The target was the TadE-like protein from Peptococcaceae, with the sequence MAVLFVFIIHASWLYNNFQADRAARHGAVYLGTTNNYAKAKTVAENYLAKTQIFSRTKNVSVYWNGNSPACRVETSMKTFFPGIPKILNKNNPVWSKEVQIVKEAVAPGENRYINPSEYNWR

The starting minibinder was SEKIKKILIKLAKIYTKISKRFILKHAEEERRWNKENGGSDKIVEKNLKEQLEFLKIVFKIVIKIIEN

Modelled complex:
Amino acid sequence: MAVLFVFIIHASWLYNNFQADRAARHGAVYLGTTNNYAKAKTVAENYLAKTQIFSRTKNVSVYWNGNSPACRVETSMKTFFPGIPKILNKNNPVWSKEVQIVKEAVAPGENRYINPSEYNWR
Amino acid sequence: SEKIKKILIKLAKIYTKISKRFILKHAEEERRWNKENGGSDKIVEKNLKEQLEFLKIVFKIVIKIIEN
Repeated sequence: MAVLFVFIIHASWLYNNFQADRAARHGAVYLGTTNNYAKAKTVAENYLAKTQIFSRTKNVSVYWNGNSPACRVETSMKTFFPGIPKILNKNNPVWSKEVQIVKEAVAPGENRYINPSEYNWR
Repeated sequence: SEKIKKILIKLAKIYTKISKRFILKHAEEERRWNKENGGSDKIVEKNLKEQLEFLKIVFKIVIKIIEN
């Protein structure tokens, strides 16, 4: 049972990494099409809430990087092994009580949305 | 049982190969996405290094469990 449990936790961690990347893409795409910061953030947060396993969202940031919309996602996953990493690798924080997952994605800038801020900042 | 240990070791090796392939393919896909959309690979490379190192640790843990 212990071997199966380790596989499940590690596979969940890989899965959460993948889903965090896709959540960031959803947020970036939504910002690029709508220029709605609050809704784009919510889109990414909702995606994470529906997909992540043993993980919680710490931060979702959406922003324009020049003409490219971007989204940064930070999540934290429970490992359930707070003591084991110290025994096997005393200096390895990856196998702590919680492990951080950070992903950032940019999306295509569409020409018709390159100037959404021209309508809003004035 | 030694038969069970051999089966579990084989499964651990298979899992490690599949996981490494997934890690490398995902990182490559992230690089391609970033290149196409003007993103930086700094986070991708950091995550790749951490994921590969963590996989080595997981394999060592699993082998230790099986042999005990």

All structures and binding outcomes here were predicted computationally, and none was measured.

Round 1 introduced Y15F, I43D and F54Y, and predicted binding fell far behind that of the template (the best design so far, here the starting one). No reliable pose emerged. The binder's Y15, in helix 1, had hydrogen-bonded to the target's H10 and A11 backbone, which phenylalanine's side chain cannot do. In helix 2, I43D put an acid where isoleucine had rested against the target's acidic E104, and F54Y added a hydroxyl near target H10, W13 and W95. Any of these could have hurt.

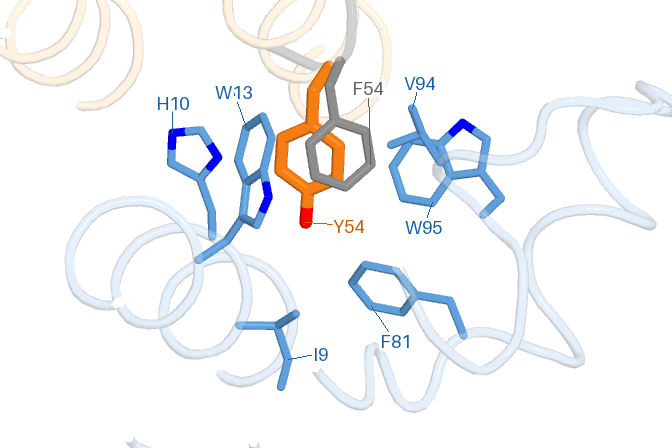
F54Y near target H10, W13 and W95, with the old side chain gray, the new one orange and target residues blue. Dashes in these pictures mark polar contacts in a single prediction; a bond that most other predictions lack is treated as absent in the text.

In round 2, E29W, F54L and K64F were evaluated together, and the prediction was unfavorable. Tryptophan at binder position 29 lay against the target's R25 but gave up glutamate's salt bridge to it. Leucine at 54 kept target W13 and W95 while losing H10, and F64 found no stable partner. The missing charge pair and reduced packing were both plausible costs.

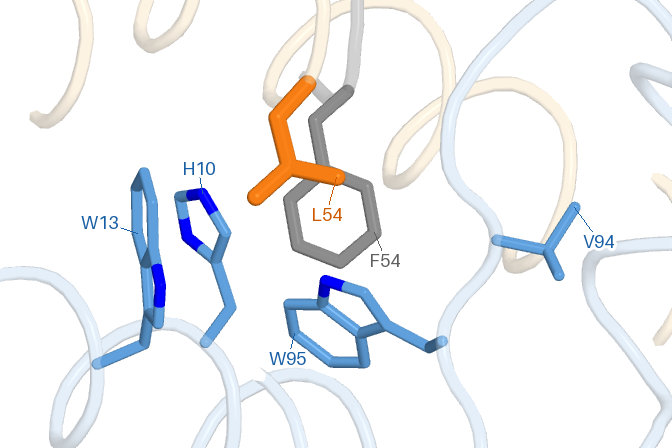
F54L beside target H10, W13, V94 and W95.

Against the template, round 3's H26D, N37Q and F54Y variant lost on predicted affinity. The binder's D26 still met target F18, though a carboxylate is a poor partner for an aromatic face. Q37 retained the target's A107 and P108 but not V106. Y54 held only target W13, suggesting that its hydroxyl fitted badly where phenylalanine had also reached H10 and W95.

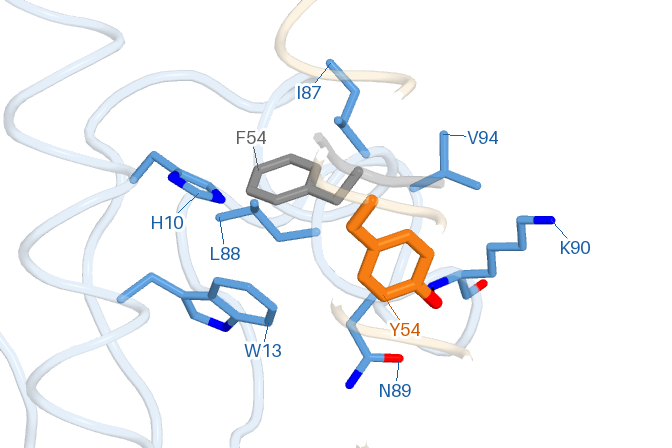
F54Y with target H10, W13, L88 and V94.

For L11F, Y15E and N47D in round 4, the computed verdict was much worse binding. The complex could not be modelled with confidence. Y15E removed the ring that had covered the target's F7 and H10, leaving a charge in its place. L11F added bulk beside target F7, and N47D probably forfeited a hydrogen bond to the target's V102 backbone, since aspartate lacks the amide donor.

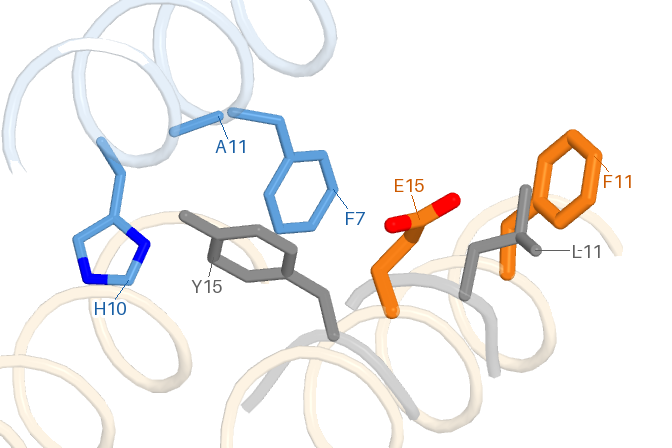
Y15E and L11F near target F7, H10 and A11.

The round 5 mutations, F22N, L55I and I66V, reduced predicted affinity. The binder's F22 had leaned on target L14 and F18, whereas the small, polar asparagine only grazed F18. Shortening binder residue 66 loosened its contact with target V3, and binder N47 lost its bond to the target backbone. I55 settled against target H10, apparently too little to compensate.

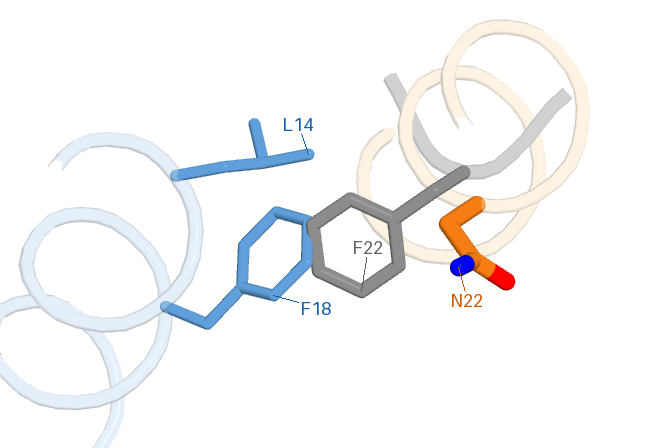
F22N beside target L14 and F18.

In round 6, modelled binding by the A12F, G39A and I57H variant trailed that of the template. Histidine at binder position 57 gave up isoleucine's contact with the target loop residue N92 and merely brushed I87. F12 made no lasting contact, and A39, in the binder's loop, remained peripheral. Farther away, the binder's F22 lost target L14 and its E29 lost the salt bridge to R25, so the cost may have been partly indirect.

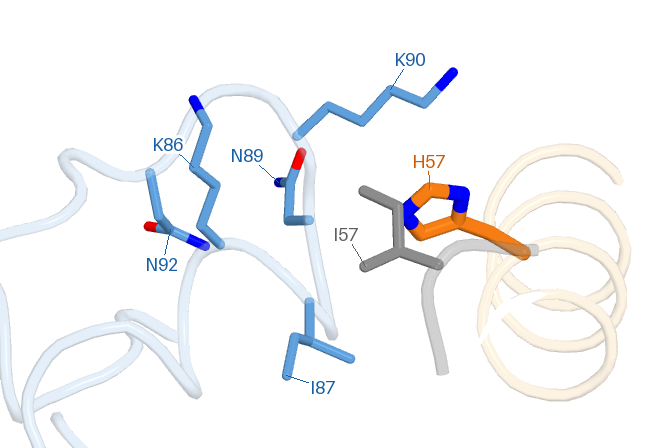
I57H near target I87, N89 and N92.

Round 7 tested S19K, E29I and E50Q, and the computed call was strongly unfavorable. No dependable pose was found. S19K placed a long, charged side chain where the binder's serine had sat just off target H10 and L14, perhaps crowding the interface. E29I removed the acid paired with target R25, while E50Q neutralized a residue that had scarcely reached target W13.

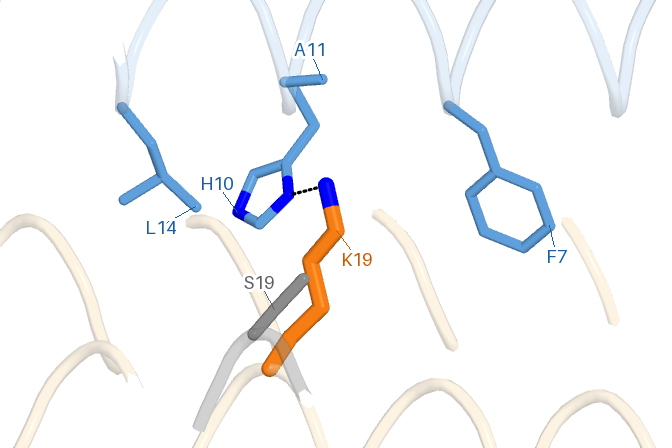
S19K near target F7, H10, A11 and L14.

Round 8's Y15L, G38H and V58F variant lost heavily to the template on predicted affinity. The pose was again uncertain. Leucine at binder position 15 could supply neither tyrosine's ring nor its hydrogen bonds. V58F put a large ring where valine had already met target H10, and G38H replaced a flexible loop glycine near target V106. Their separate effects could not be told apart.

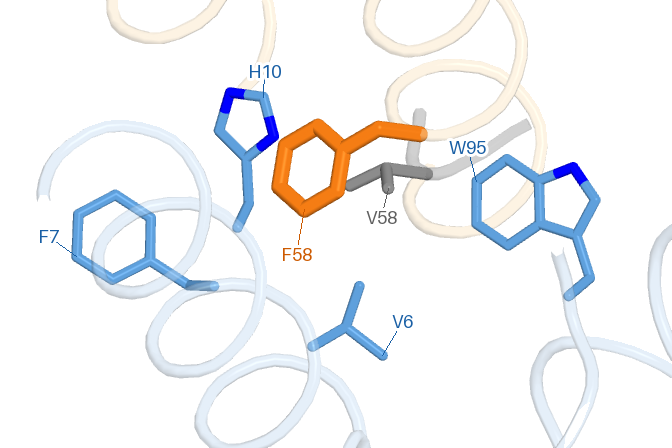
V58F among target V6, F7, H10 and W95.

With E30M, V58T and V62A in round 9, predicted binding improved. The binder's E30 had formed a salt bridge with target K103 but also pressed against the like-charged D21. Methionine lay against D21 and R25 without that repulsion. T58 kept valine's contact with target H10, and the smaller A62 kept F7 while releasing V3 and V6. Elsewhere, binder H26 gained hydrogen bonds to target D21 and R22, and binder A12 reached F7, although binder F22 lost its packing. Charge relief was a plausible explanation, but no mutation was tested alone. All three were carried into the new template.

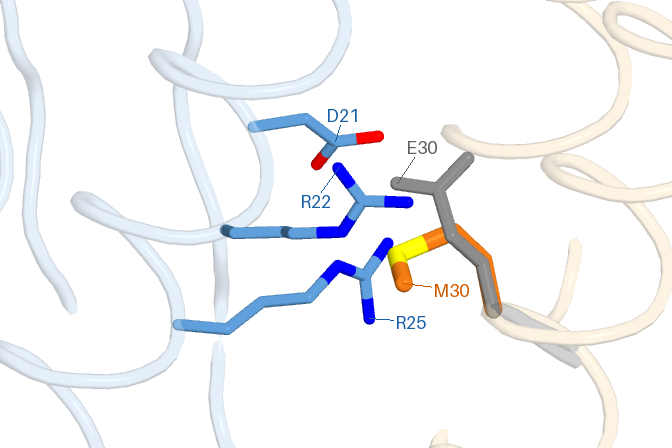
E30M with target D21, R22 and R25, the old binder laid onto the new pose.

The L8I, E29N and A62L mutations of round 10 sharply reduced predicted affinity. The binder's E29 had by now paired with target R22, and neutral asparagine made no stable contact. I8 lost leucine's hold on target M1. L62 spread across target V3, V6 and F7, yet binder Y15 lost its bond to the F7 backbone and binder H26 left R22. Extra packing at one end apparently could not replace these polar contacts.

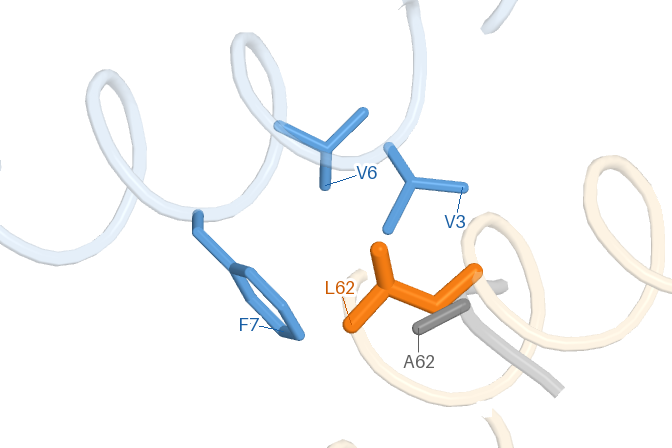
A62L against target V3, V6 and F7.

In round 11, expected binding by the S19T, H26W and N37L variant fell short of the template's. Tryptophan at binder position 26 still covered target F18 and R22, but histidine's hydrogen bonds to D21 and R22 disappeared, as did binder E29's salt bridge. T19 stayed as marginal as serine, and L37 gained packing on target P108. The weakened polar network seemed the likeliest cost.

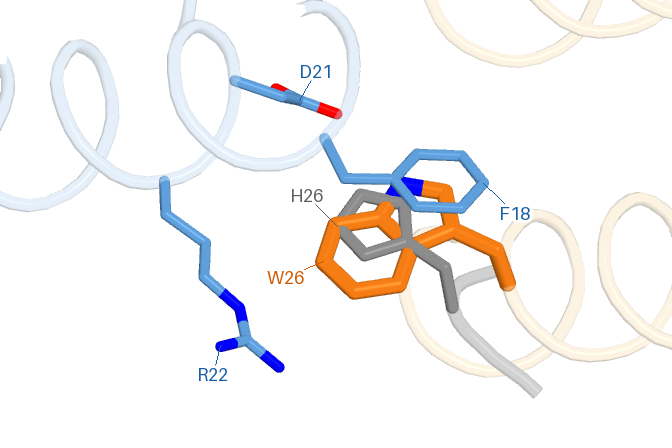
H26W beside target F18, D21 and R22.

G39V, L55Y and I57M were assessed in round 12, and the prediction was very unfavorable. The binder's V39 only skimmed target V106, A107 and P108, Y55 hardly reached target H10, and M57 loosened isoleucine's contact with target L88. These modest contact changes did not explain so large a drop, though valine may have strained a loop built around glycine.

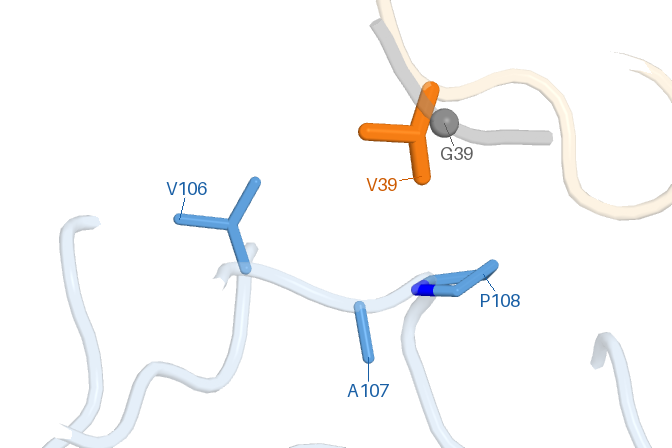
G39V near target V106, A107 and P108.

Against the template, round 13's Y15G, S19H and M30E variant lost by a wide margin on computed affinity. Glycine erased the binder's Y15 hydrogen bonds and nearly all its packing, although H19 partly filled in by bonding to target H10 and contacting A11 and L14. E30 restored both the salt bridge to target K103 and the repulsion with D21. The pose shifted, and binder H26 lost its bonds to target D21 and R22, consistent with an acid at 30 disturbing that patch.

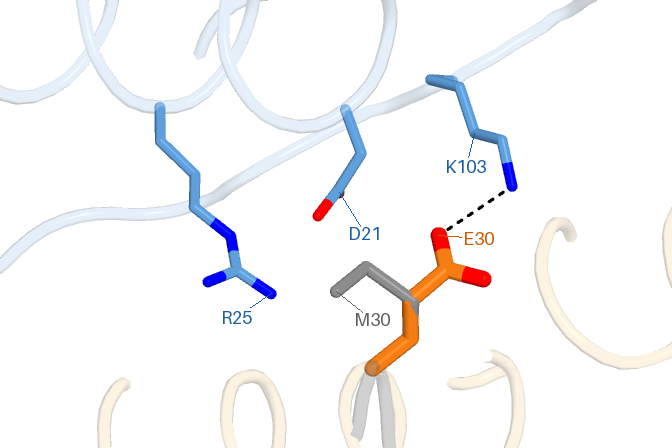
M30E with target D21, R25 and K103, the old binder laid onto the new pose.

For round 14, with A12R, Q51E and L55R, the predicted verdict was weaker binding. The binder's E51 gained a salt bridge to target K103 but lost glutamine's contact with L14, and binder I61 came off target L88. Both arginines made contact, at 12 with target F7 and at 55 with H10. Placing charges against this largely uncharged surface may have cost more than the salt bridge returned.

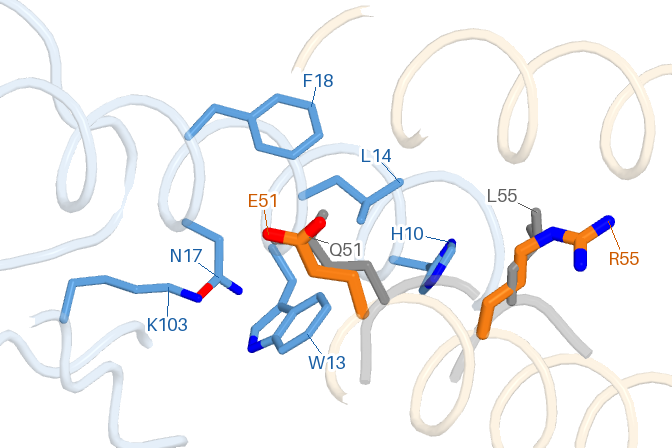
Q51E and L55R with target H10, W13, L14 and K103.

Round 15's Y15F, S19Y and E29R mutations greatly reduced modelled affinity. The binder's F15 kept only its packing on target F7, losing all of tyrosine's hydrogen bonds. Y19 took over a bond to the F7 backbone and contacted target H10 and L14, without rescuing the design. R29 put a positive charge where glutamate had paired with target R22 and found no partner, and binder H26 also lost R22.

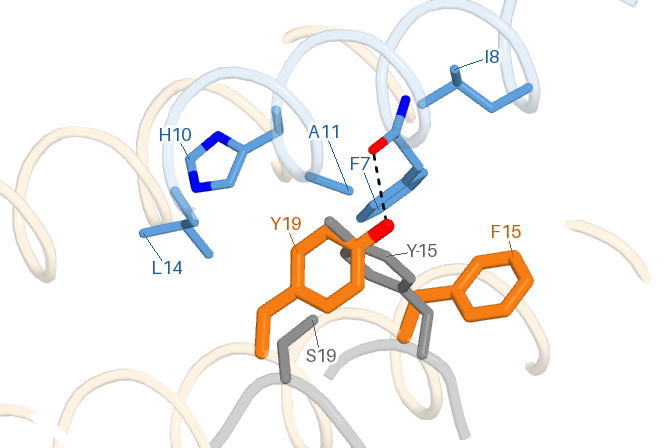
S19Y and Y15F with target F7, H10, A11 and L14.

In round 16, predicted binding by the L8V, M30V and V44W variant lagged far behind the template's. Valine at binder position 30 seemed too short to replace methionine against target D21 and R25, so removing the charge there was apparently not sufficient. V8 lost target M1, and W44 made no consistent contact. Both binder H26 and E29 let go of target R22.

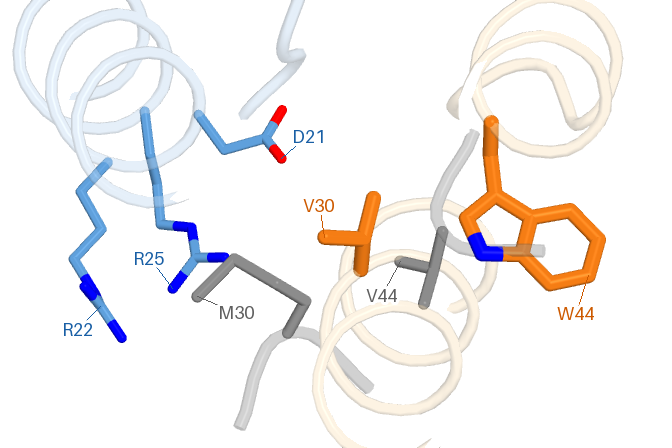
M30V and V44W near target D21, R22 and R25.

Round 17 evaluated H26Y, Q51N and F54M, and the prediction was favorable. The binder's Y26 preserved histidine's packing on target F18, D21 and R22 and its hydrogen bond to D21, while exchanging the bond to R22 for one to the F18 backbone. N51 kept target L14 but released W13. Flexible M54 lay against target W13 and V94, where phenylalanine had met H10, W13 and L88. Binder E50 also gained a salt bridge to target K103, while binder M30 left D21. The gain could not be assigned to one mutation, and all three entered the template.

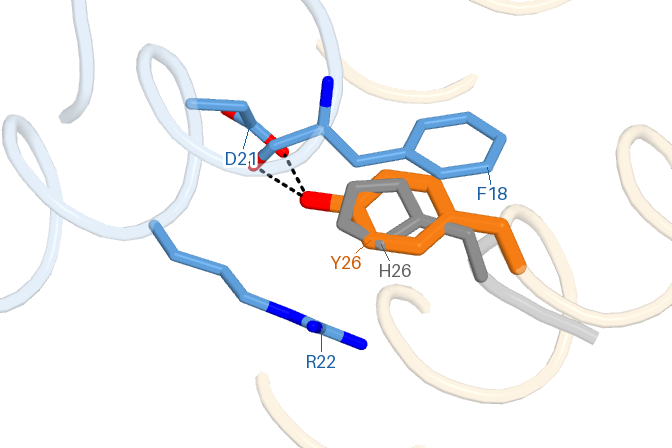
H26Y with target F18, D21 and R22.

Against this template, the F22Y, Y26F and N37D variant of round 18 lost on predicted affinity. The binder's F26 retained all of tyrosine's packing but neither hydrogen bond, to target D21 or the F18 backbone. Y22 and D37 remained as peripheral as the residues they replaced. This pointed to the hydroxyl at 26, although binder W33 also lost target V29 and binder I43 lost A105.

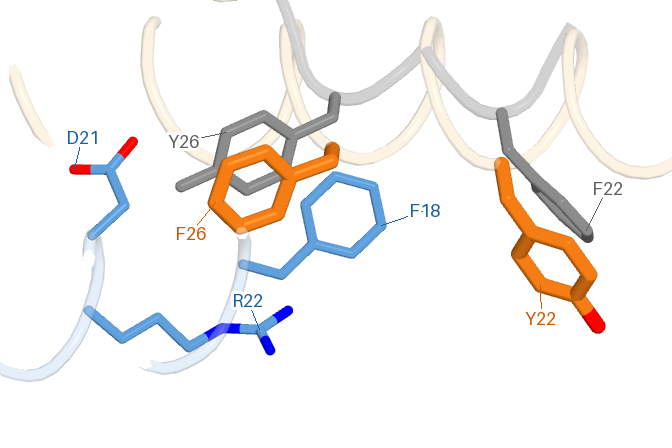
Y26F and F22Y beside target F18, D21 and R22.

With A12F, N37Q and M54V in round 19, predicted binding held about steady. The binder's F12 extended alanine's contact with target F7 to V3 and V6, V54 kept target W13 and traded V94 for L88, and Q37 stayed at the margin. Binder Y15 lost its bond to the target's F7 backbone, so gains and losses may have cancelled. The template was retained.

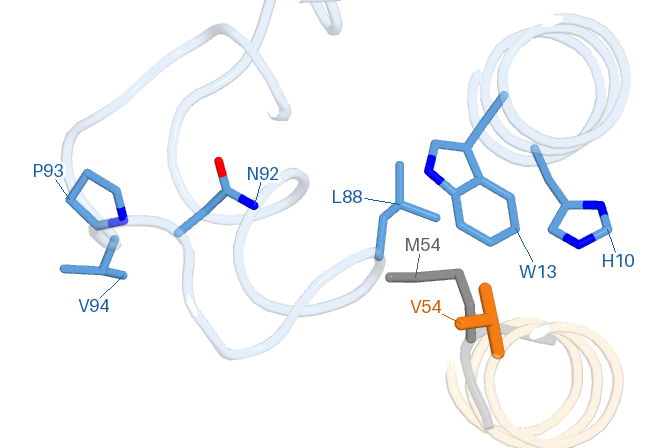
M54V near target W13, L88 and V94.

The best design overall came from round 17 and carried H26Y, E30M, Q51N, F54M, V58T and V62A. It was predicted to bind far better than the start, with a confidently modelled interface. Its sequence was SEKIKKILIKLAKIYTKISKRFILKYAEEMRRWNKENGGSDKIVEKNLKENLEMLKITFKIAIKIIEN

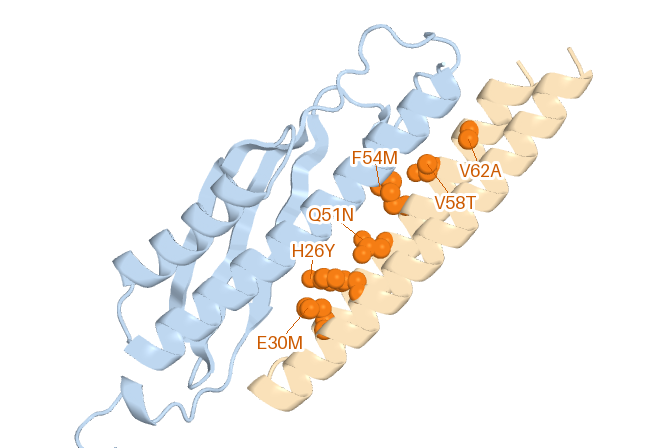
The final complex, with the target pale blue, the binder pale orange and side chains that differ from the start as orange spheres.

Taken together, the predictions favored two binder tyrosines that both packed and hydrogen-bonded: Y15 at the target's F7, H10 and A11, and Y26 at its F18, D21 and R22. Around the target's charged patch, they favored an acid at binder position 29 for R22, a long neutral side chain at 30 and tryptophan at 33 against R25, and an acid at 50 for K103. Along helix 2, the preferred design placed a nonpolar side chain at 54 against target W13, small residues at 58 and 62 against H10 and F7, and isoleucines at 65 and 66 against V3.

The predictions disfavored variants that replaced binder Y15 or E29, enlarged S19, removed the hydrogen bonding at 26, put an acid or a short valine at 30, put tyrosine at 54, or replaced the loop glycines at 38 and 39. Because mutations always came in groups, these preferences were inferences, strongest at 15 and 29, where several different replacements all accompanied weaker predicted binding.